Client: This site on a bacterial ribosomal-protein-alanine N-acetyltransferase mixes greasy helix surfaces, polar strand backbone, and lysines beside aromatic rings. How can one nanobody suit all three?

The target sequence is: MGYKLDKDEIKNGYTTEAVKRGIDIIFNDFKLHRIEANIMPKNKPSLKVVEKLGFYNEGIAYKYLKINGKWEDHIHMVLLNDKV

The starting nanobody is: QVQLVESGGGLVQPGGSLRLSCAASGSTFDVSVMGWYRQAPGKQRELVAHIDNDGDPDYADSVKGRFTISRDNAKNTVYLQMNSLKPEDTAVYYCNERGFMPLRGAPIAFLISDSWGQGTQVTVSS

Backbone model:
């Protein structure tokens, strides 16, 4: 099973809470100091969600992940955990 | 923590072949993108080929038709078959693994692993 998501889950505003849960898992359960969300430039709703949660843009990776049969560019959006 | 060990490099004549292997341990290999990169002296590291979780590859233009990337998930190993080698293929070849945690209910996956091997030298020379 890959990391694909159902489009209908995106449209219901569920995304912000899911991202917060993912942050909690990575920072508190995995004890990591850095999260990188890799988001296609055209996926503006996801970019806005992570920006609102304090992620910042660290650059672009060309042909980073294959989405629907095509290798797509992604923006590296980063959040740091200063407490670890 | 993912550990990557490359093997299969060496000295070969132009037109020859080599097969590189990269064994991963501690890997989230089932949800990952594996890749081969290379770096010649004085040059930046460049992508050679990468292969997604479903086994679908992509290649740098300079190696298309000559190199083949493949993965064996049962052995946690990725391979690079290099045919018709040229002197310009001379470089240290590095294996890379990017592992992801998808988020349930969001169109976002977090990068949780971005690991590199120590590299294996490939020299193509008469």
């Amino acid at each position: 099973m890959g990391y694909k998501l159902d489009k209908d889950e995106i449209k219901n505003g569920y995304t912000t809470e899911a991202v917060k849960r993912g942050i909690d898992i990575i920072f508190n359960d995995f004890k990591l100091h850095r999260i990188e969300a890799n988001i296609m430039p055209k996926n503006k709703p996801s970019l806005k969600v992570v920006e609102k949660l304090g992620f910042y843009n660290e650059g672009i990776a060309y042909k980073y992940l294959k989405i629907n049969g095509k290798w797509e560019d992604h923006i590296h959006m980063v959040l740091l955990n200063d407490k670890v | 923590q993912v550990q990557l060990v490359e093997s299969g490099g060496g000295l070969v004549q132009p037109g020859g072949s080599l097969r590189l292997s990269c064994a991963a341990s501690g890997s989230t290999f089932d949800v990952s993108v594996m890749g081969w990169y290379r770096q010649a002296p004085g040059k930046q590291r460049e992508l050679v080929a990468h292969i997604d979780n479903d086994g679908d590859p992509d290649y740098a233009d300079s190696v298309k038709g000559r190199f083949t990337i493949s993965r064996d998930n049962a052995k946690n190993t990725v391979y690079l078959q290099m045919n018709s080698l040229k002197p310009e293929d001379t470089a240290v070849y590095y294996c890379n693994e990017r592992g992801f945690m998808p988020l349930r209910g969001a169109p976002i996956a977090f990068l949780i692993s971005d690991s590199w091997g120590q590299g294996t030298q490939v020299t193509v020379s008469s």

Consultant: Everything I say about structures and binding is computed, not measured. Numbering runs sequentially along each chain, without an antibody scheme. Initially, the nanobody's CDR1 and CDR2 gather around target W71, with aspartates pairing with target K63 and K66, while its long CDR3 lays nonpolar side chains along the helices and strands.

Client: What does L111->F in CDR3 do?

Consultant: It is predicted to impair binding. Binder L111 packs against target E36, and their backbones share a hydrogen bond. With phenylalanine, the nanobody has no reliable placement. The ring may be too bulky beside this strand.

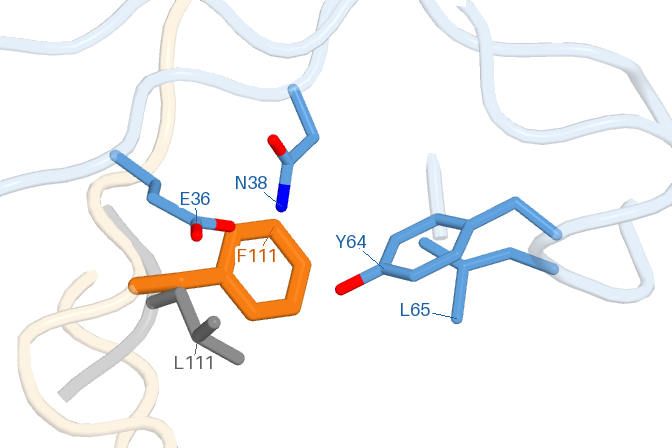
L111->F near target E36, N38, Y64 and L65, with the old side chain gray, the new one orange and target residues blue. Only one of the repeated predictions is pictured each time, with dashes for its possible hydrogen bonds; the text counts only contacts that most of the models share.

Client: And I108->N, in the same loop?

Consultant: Predicted affinity falls. The isoleucine rests against S46 on a target helix, whereas the asparagine variant finds no dependable pose. An amide may be too polar for this spot.

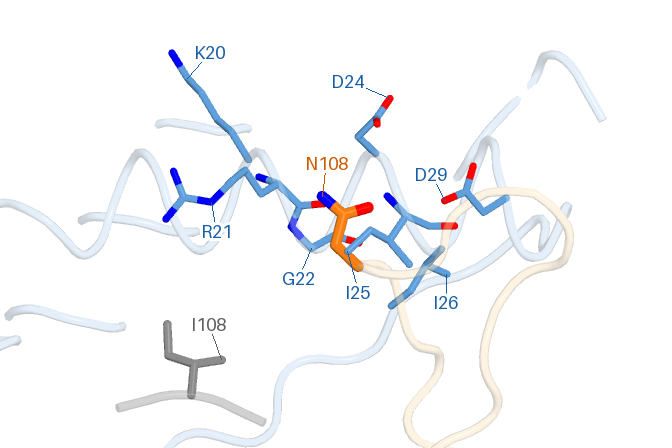
I108->N laid onto the earlier design's pose, with target R21, G22, I25 and I26 among the residues drawn.

Client: What about a smaller side chain, L111->V?

Consultant: The modelled interaction gets weaker, and the docking becomes uncertain. Valine could in principle keep the backbone bond to target E36. Since larger and smaller replacements both lose, I infer that leucine's particular shape matters.

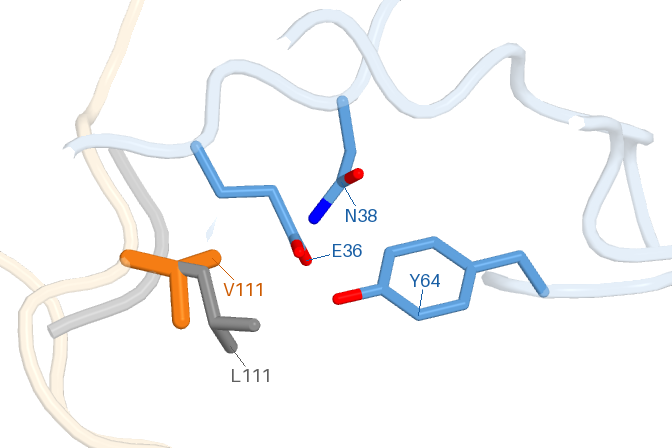
L111->V beside target E36, N38 and Y64.

Client: How does H50->I fare in CDR2?

Consultant: The calculation disfavors it. Binder H50 lies against target W71, and isoleucine leaves no trustworthy pose. A flat, polar ring may suit the tryptophan and nearby lysines better than a branched hydrocarbon.

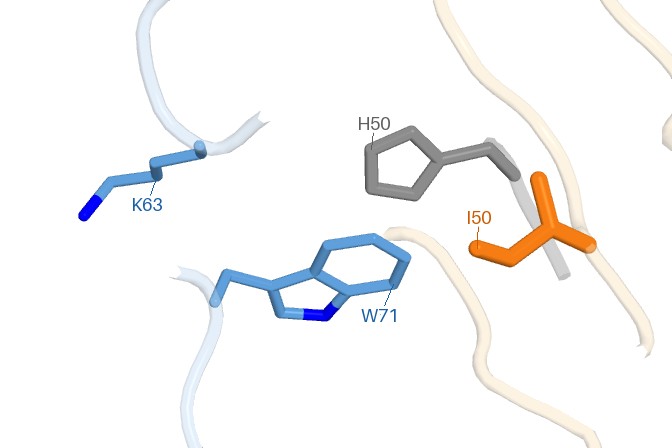
H50->I with target K63 and W71.

Client: Suppose the next step is I108->A.

Consultant: That is predicted to impair binding. Isoleucine's packing on target S46 gives way to an unsettled complex. Alanine is nonpolar, so polarity alone cannot explain both losses here; the position probably needs some hydrocarbon bulk.

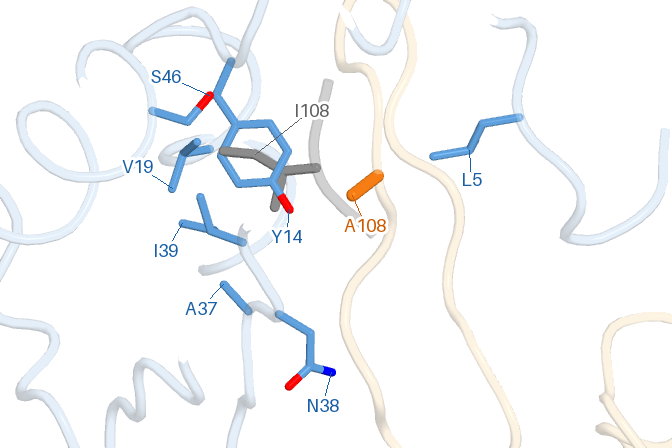
I108->A among target V19, A37, I39 and S46.

Client: What happens with G105->R in CDR3?

Consultant: Predicted affinity rises, and this becomes the parent sequence. The glycine only grazes target L5, Y14, T15 and A18, and arginine likewise just brushes E9, Y14 and T15. The gains lie elsewhere: binder M101 packs on target I25, binder I108 reaches target I39, and binder A109 forms a backbone hydrogen bond with target N38. Replacing a flexible glycine may help seat the loop.

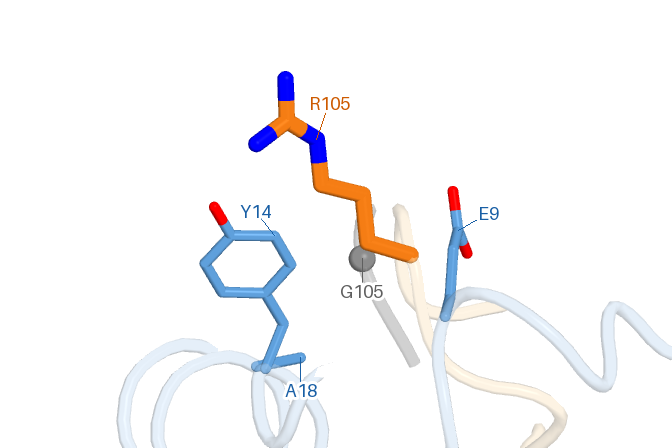
G105->R near target E9, Y14 and A18.

Client: And its neighbor, R104->S?

Consultant: The modelled interaction gets weaker than the new parent's. Binder R104 has no lasting contact with the target, yet the serine variant cannot be placed with confidence. The contacts do not explain this loss.

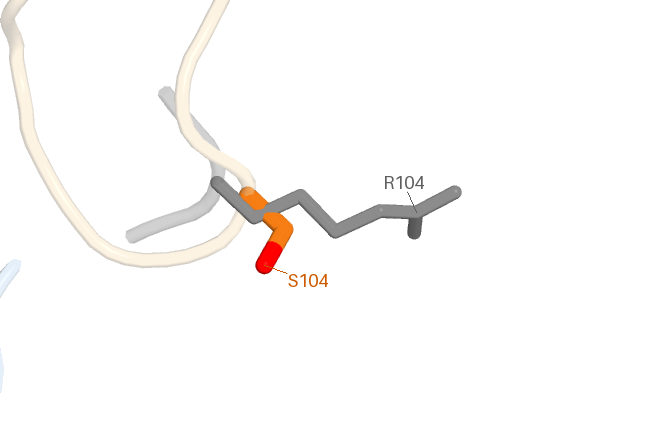
R104->S, with no target residue close enough to draw.

Client: What does L103->F give?

Consultant: Predicted affinity falls sharply. Binder L103 packs against A18 and V19 on a target helix, and phenylalanine yields no convincing pose. The space against that helix may be too tight for a rigid ring.

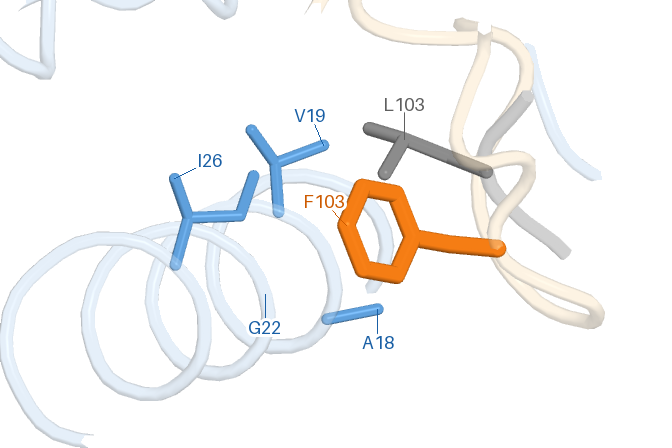
L103->F beside target A18, V19, G22 and I26.

Client: Then the opposite exchange at another position, F100->L?

Consultant: It is disfavored by the calculation. Binder F100 packs on target Y64 and L65, while leucine leaves the arrangement in doubt. A broad aromatic face probably covers that pair better, so being nonpolar seems insufficient.

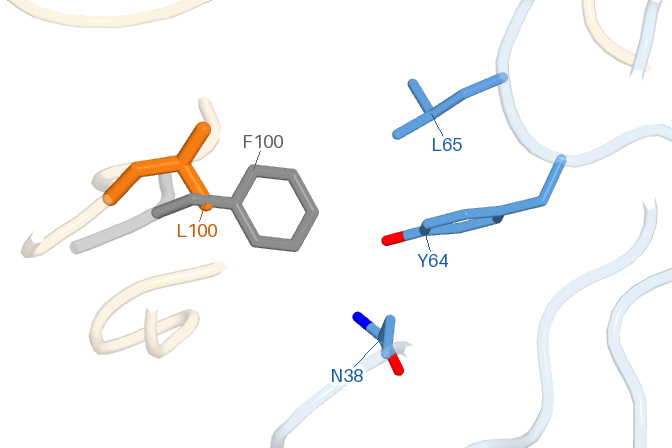
F100->L with target N38, Y64 and L65.

Client: How about G99->Q, also in CDR3?

Consultant: The modelled interaction gets much stronger, and the mutation joins G105->R in the parent sequence. Neither residue touches the target steadily. Binder R98 even loses its hydrogen bond to the backbone of target Y64, and binder I112 loses its packing on target I26. Contacts therefore do not account for the gain; glutamine may restrict the loop's flexibility.

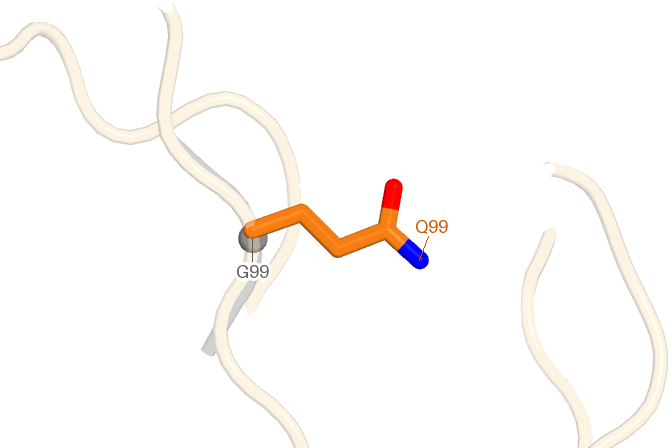
G99->Q, with no target residue within drawing range.

Client: What comes of F110->L?

Consultant: Predicted affinity falls. Binder F110 fills a nonpolar patch between helix and strand, made of target V19, G22, I26, I35 and A37. Leucine keeps all of these but V19. Binder R98 regains its bond to target Y64, binder M101 meets target F30, and the backbone of binder P107 bonds to target N43, but these do not compensate. Leucine probably underfills the patch.

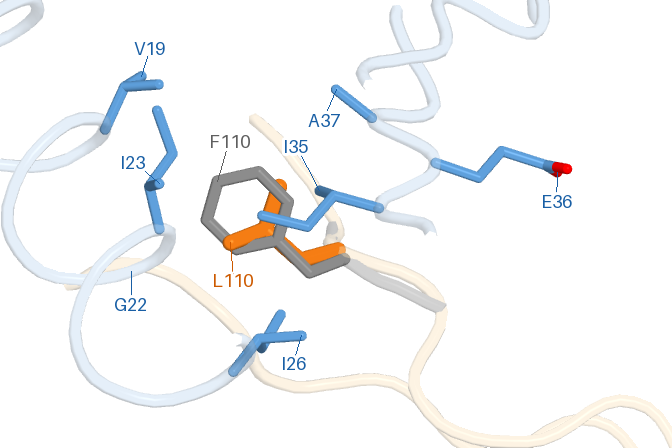
F110->L among target V19, G22, I26, I35 and A37.

Client: And a charge there, F110->K?

Consultant: That is predicted to impair binding severely. The ring's packing across the same patch is replaced by no credible pose. Burying lysine's charge among hydrocarbon side chains would be costly, which could explain the size of the drop.

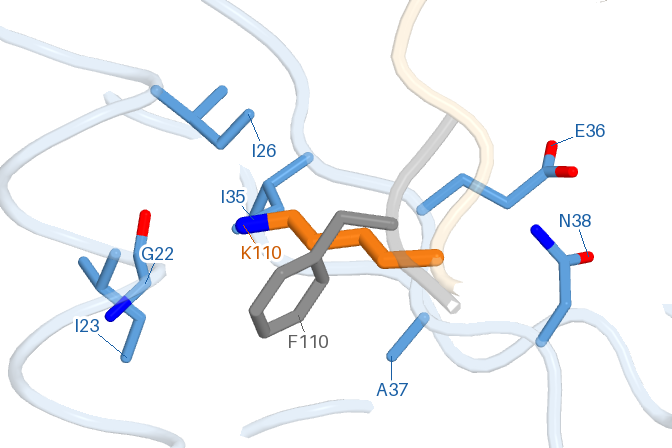
F110->K laid onto the earlier design's pose, near target G22, I26, I35 and A37.

Client: What about L103->V?

Consultant: Predicted affinity is essentially unchanged, and the parent keeps leucine. Valine still touches target A18 but no longer V19, and binder A106 loses its contact with target T15. Taken with the phenylalanine result, this suggests the position tolerates trimming better than enlargement.

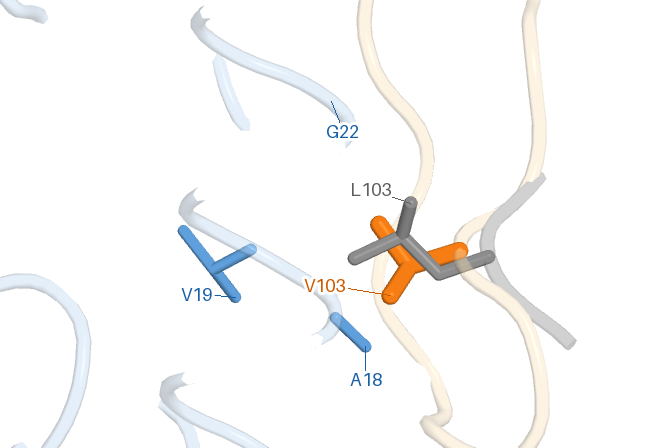
L103->V beside target A18, V19 and G22.

Client: Next door, what does P102->V do?

Consultant: It is favored by the calculation and enters the parent sequence. Neither this parent's proline nor the valine holds a steady target contact. However, the backbones of binder A106 and P107 gain hydrogen bonds to target N43, and binder I112 returns to target I26. Meanwhile, binder A106 leaves target T15 and binder F110 leaves target G22. Removing proline's backbone constraint may let the loop settle differently.

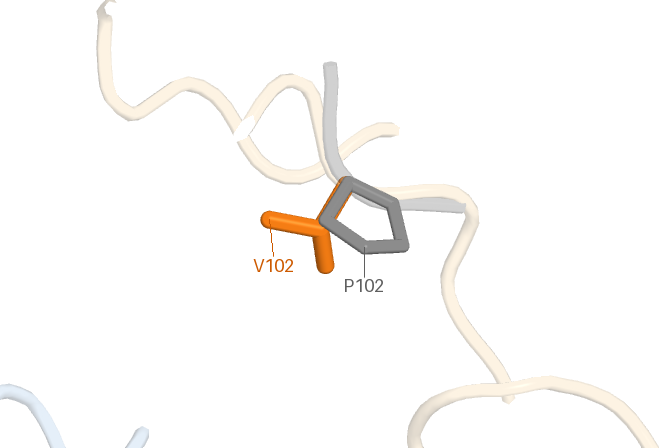
P102->V, with no target residue near enough to show.

Client: What if Q99->G restores the glycine in this parent?

Consultant: The modelled interaction gets weaker, so glutamine stays. It has no steady target contact, while glycine merely skims target M1. Binder L103 picks up target L5, and binder F29 in CDR1 loses target F30. Glutamine is thus preferred in both backgrounds, plausibly through loop shape.

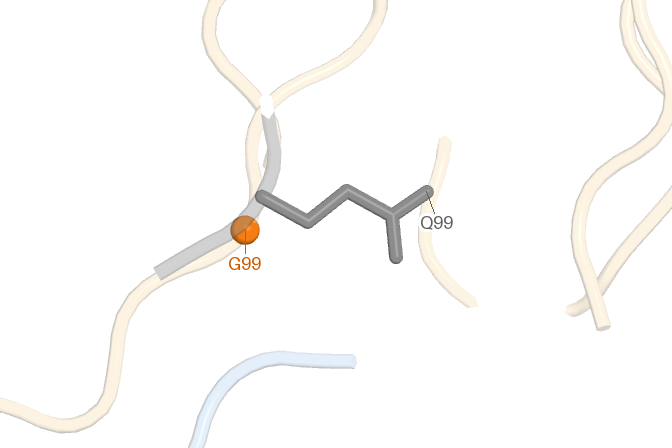
Q99->G, with no target residue close enough to appear.

Client: How does A109->L turn out in CDR3?

Consultant: Predicted affinity falls. Leucine retains alanine's backbone hydrogen bonds with target N38 and adds packing on target L65, but binder D52 loses its salt bridge to target K66. The extra bulk may nudge the nanobody, gaining a local contact at the expense of one in CDR2.

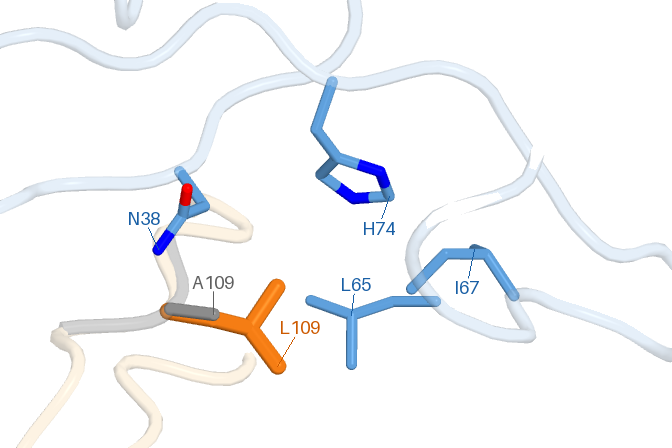
A109->L near target N38, L65, I67 and H74.

Client: And F110->K, now that the parent carries P102->V?

Consultant: The calculation strongly disfavors it again. Phenylalanine here packs on target V19, I26, I35 and A37, and lysine leaves the complex without a reliable structure. The patch appears to reject this charge in either background.

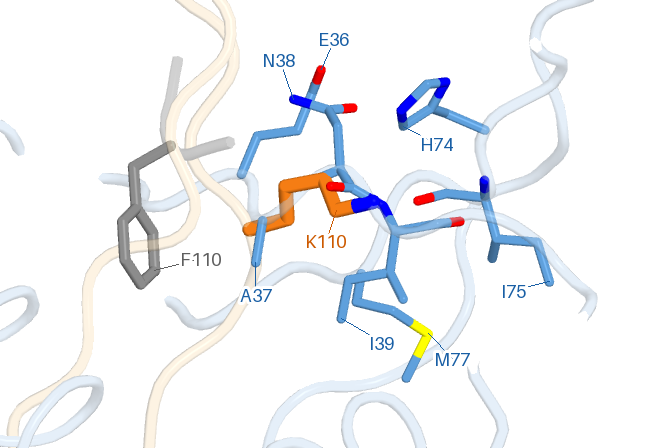
F110->K laid onto the earlier design's pose, with target E36, A37, N38 and I39 among the residues drawn.

Client: What is the effect of I108->V?

Consultant: The modelled interaction is about as strong as before, and isoleucine is retained. It now packs on target A37, I39 and S46; valine keeps A37 and I39 but gives up S46. Given the earlier losses with alanine and asparagine, a branched nonpolar side chain seems to matter more than reaching the serine.

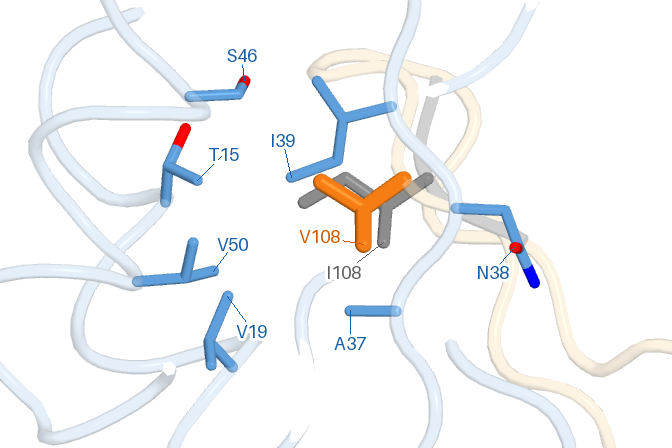
I108->V among target A37, I39, S46 and V50.

Client: Which design comes out best overall?

Consultant: The one carrying G99->Q+P102->V+G105->R. Its predicted binding is far better than the starting nanobody's, and its interface is modelled with confidence.

Its sequence is: QVQLVESGGGLVQPGGSLRLSCAASGSTFDVSVMGWYRQAPGKQRELVAHIDNDGDPDYADSVKGRFTISRDNAKNTVYLQMNSLKPEDTAVYYCNERQFMVLRRAPIAFLISDSWGQGTQVTVSS

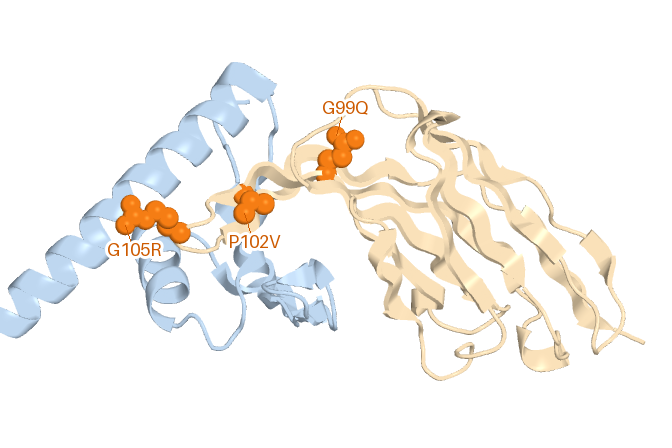
The whole final complex, with the target pale blue, the binder pale orange and the side chains of G99->Q+P102->V+G105->R as orange spheres.

Client: So what does this target want from a binder?

Consultant: The predictions favor a CDR3 whose nonpolar side chains are closely matched in size to the surface. Binder 110 does best as phenylalanine, against target V19, I26, I35 and A37, and binder 100 as phenylalanine, against target Y64 and L65. Binder 108 suits isoleucine or valine beside target A37 and I39, and binder 103 suits leucine or valine beside target A18. Binder A109 and L111 bond through their backbones to target N38 and E36, and both are preferred over the replacements tried.

In CDR2, the calculation favors keeping H50 against target W71. Binder D52 and D56 pair with target K66, and binder D58 with target K63, although no step changes these aspartates.

Positions with little direct contact matter too, probably by shaping the loop: the predictions favor binder Q99, V102, R104 and R105, of which only R105 packs on the target, at Y14. On the binder, they argue against lysine at 110, a ring at 103 or 111, valine at 111, leucine at 100, 109 or 110, alanine or asparagine at 108, and glycine at 99 or 105.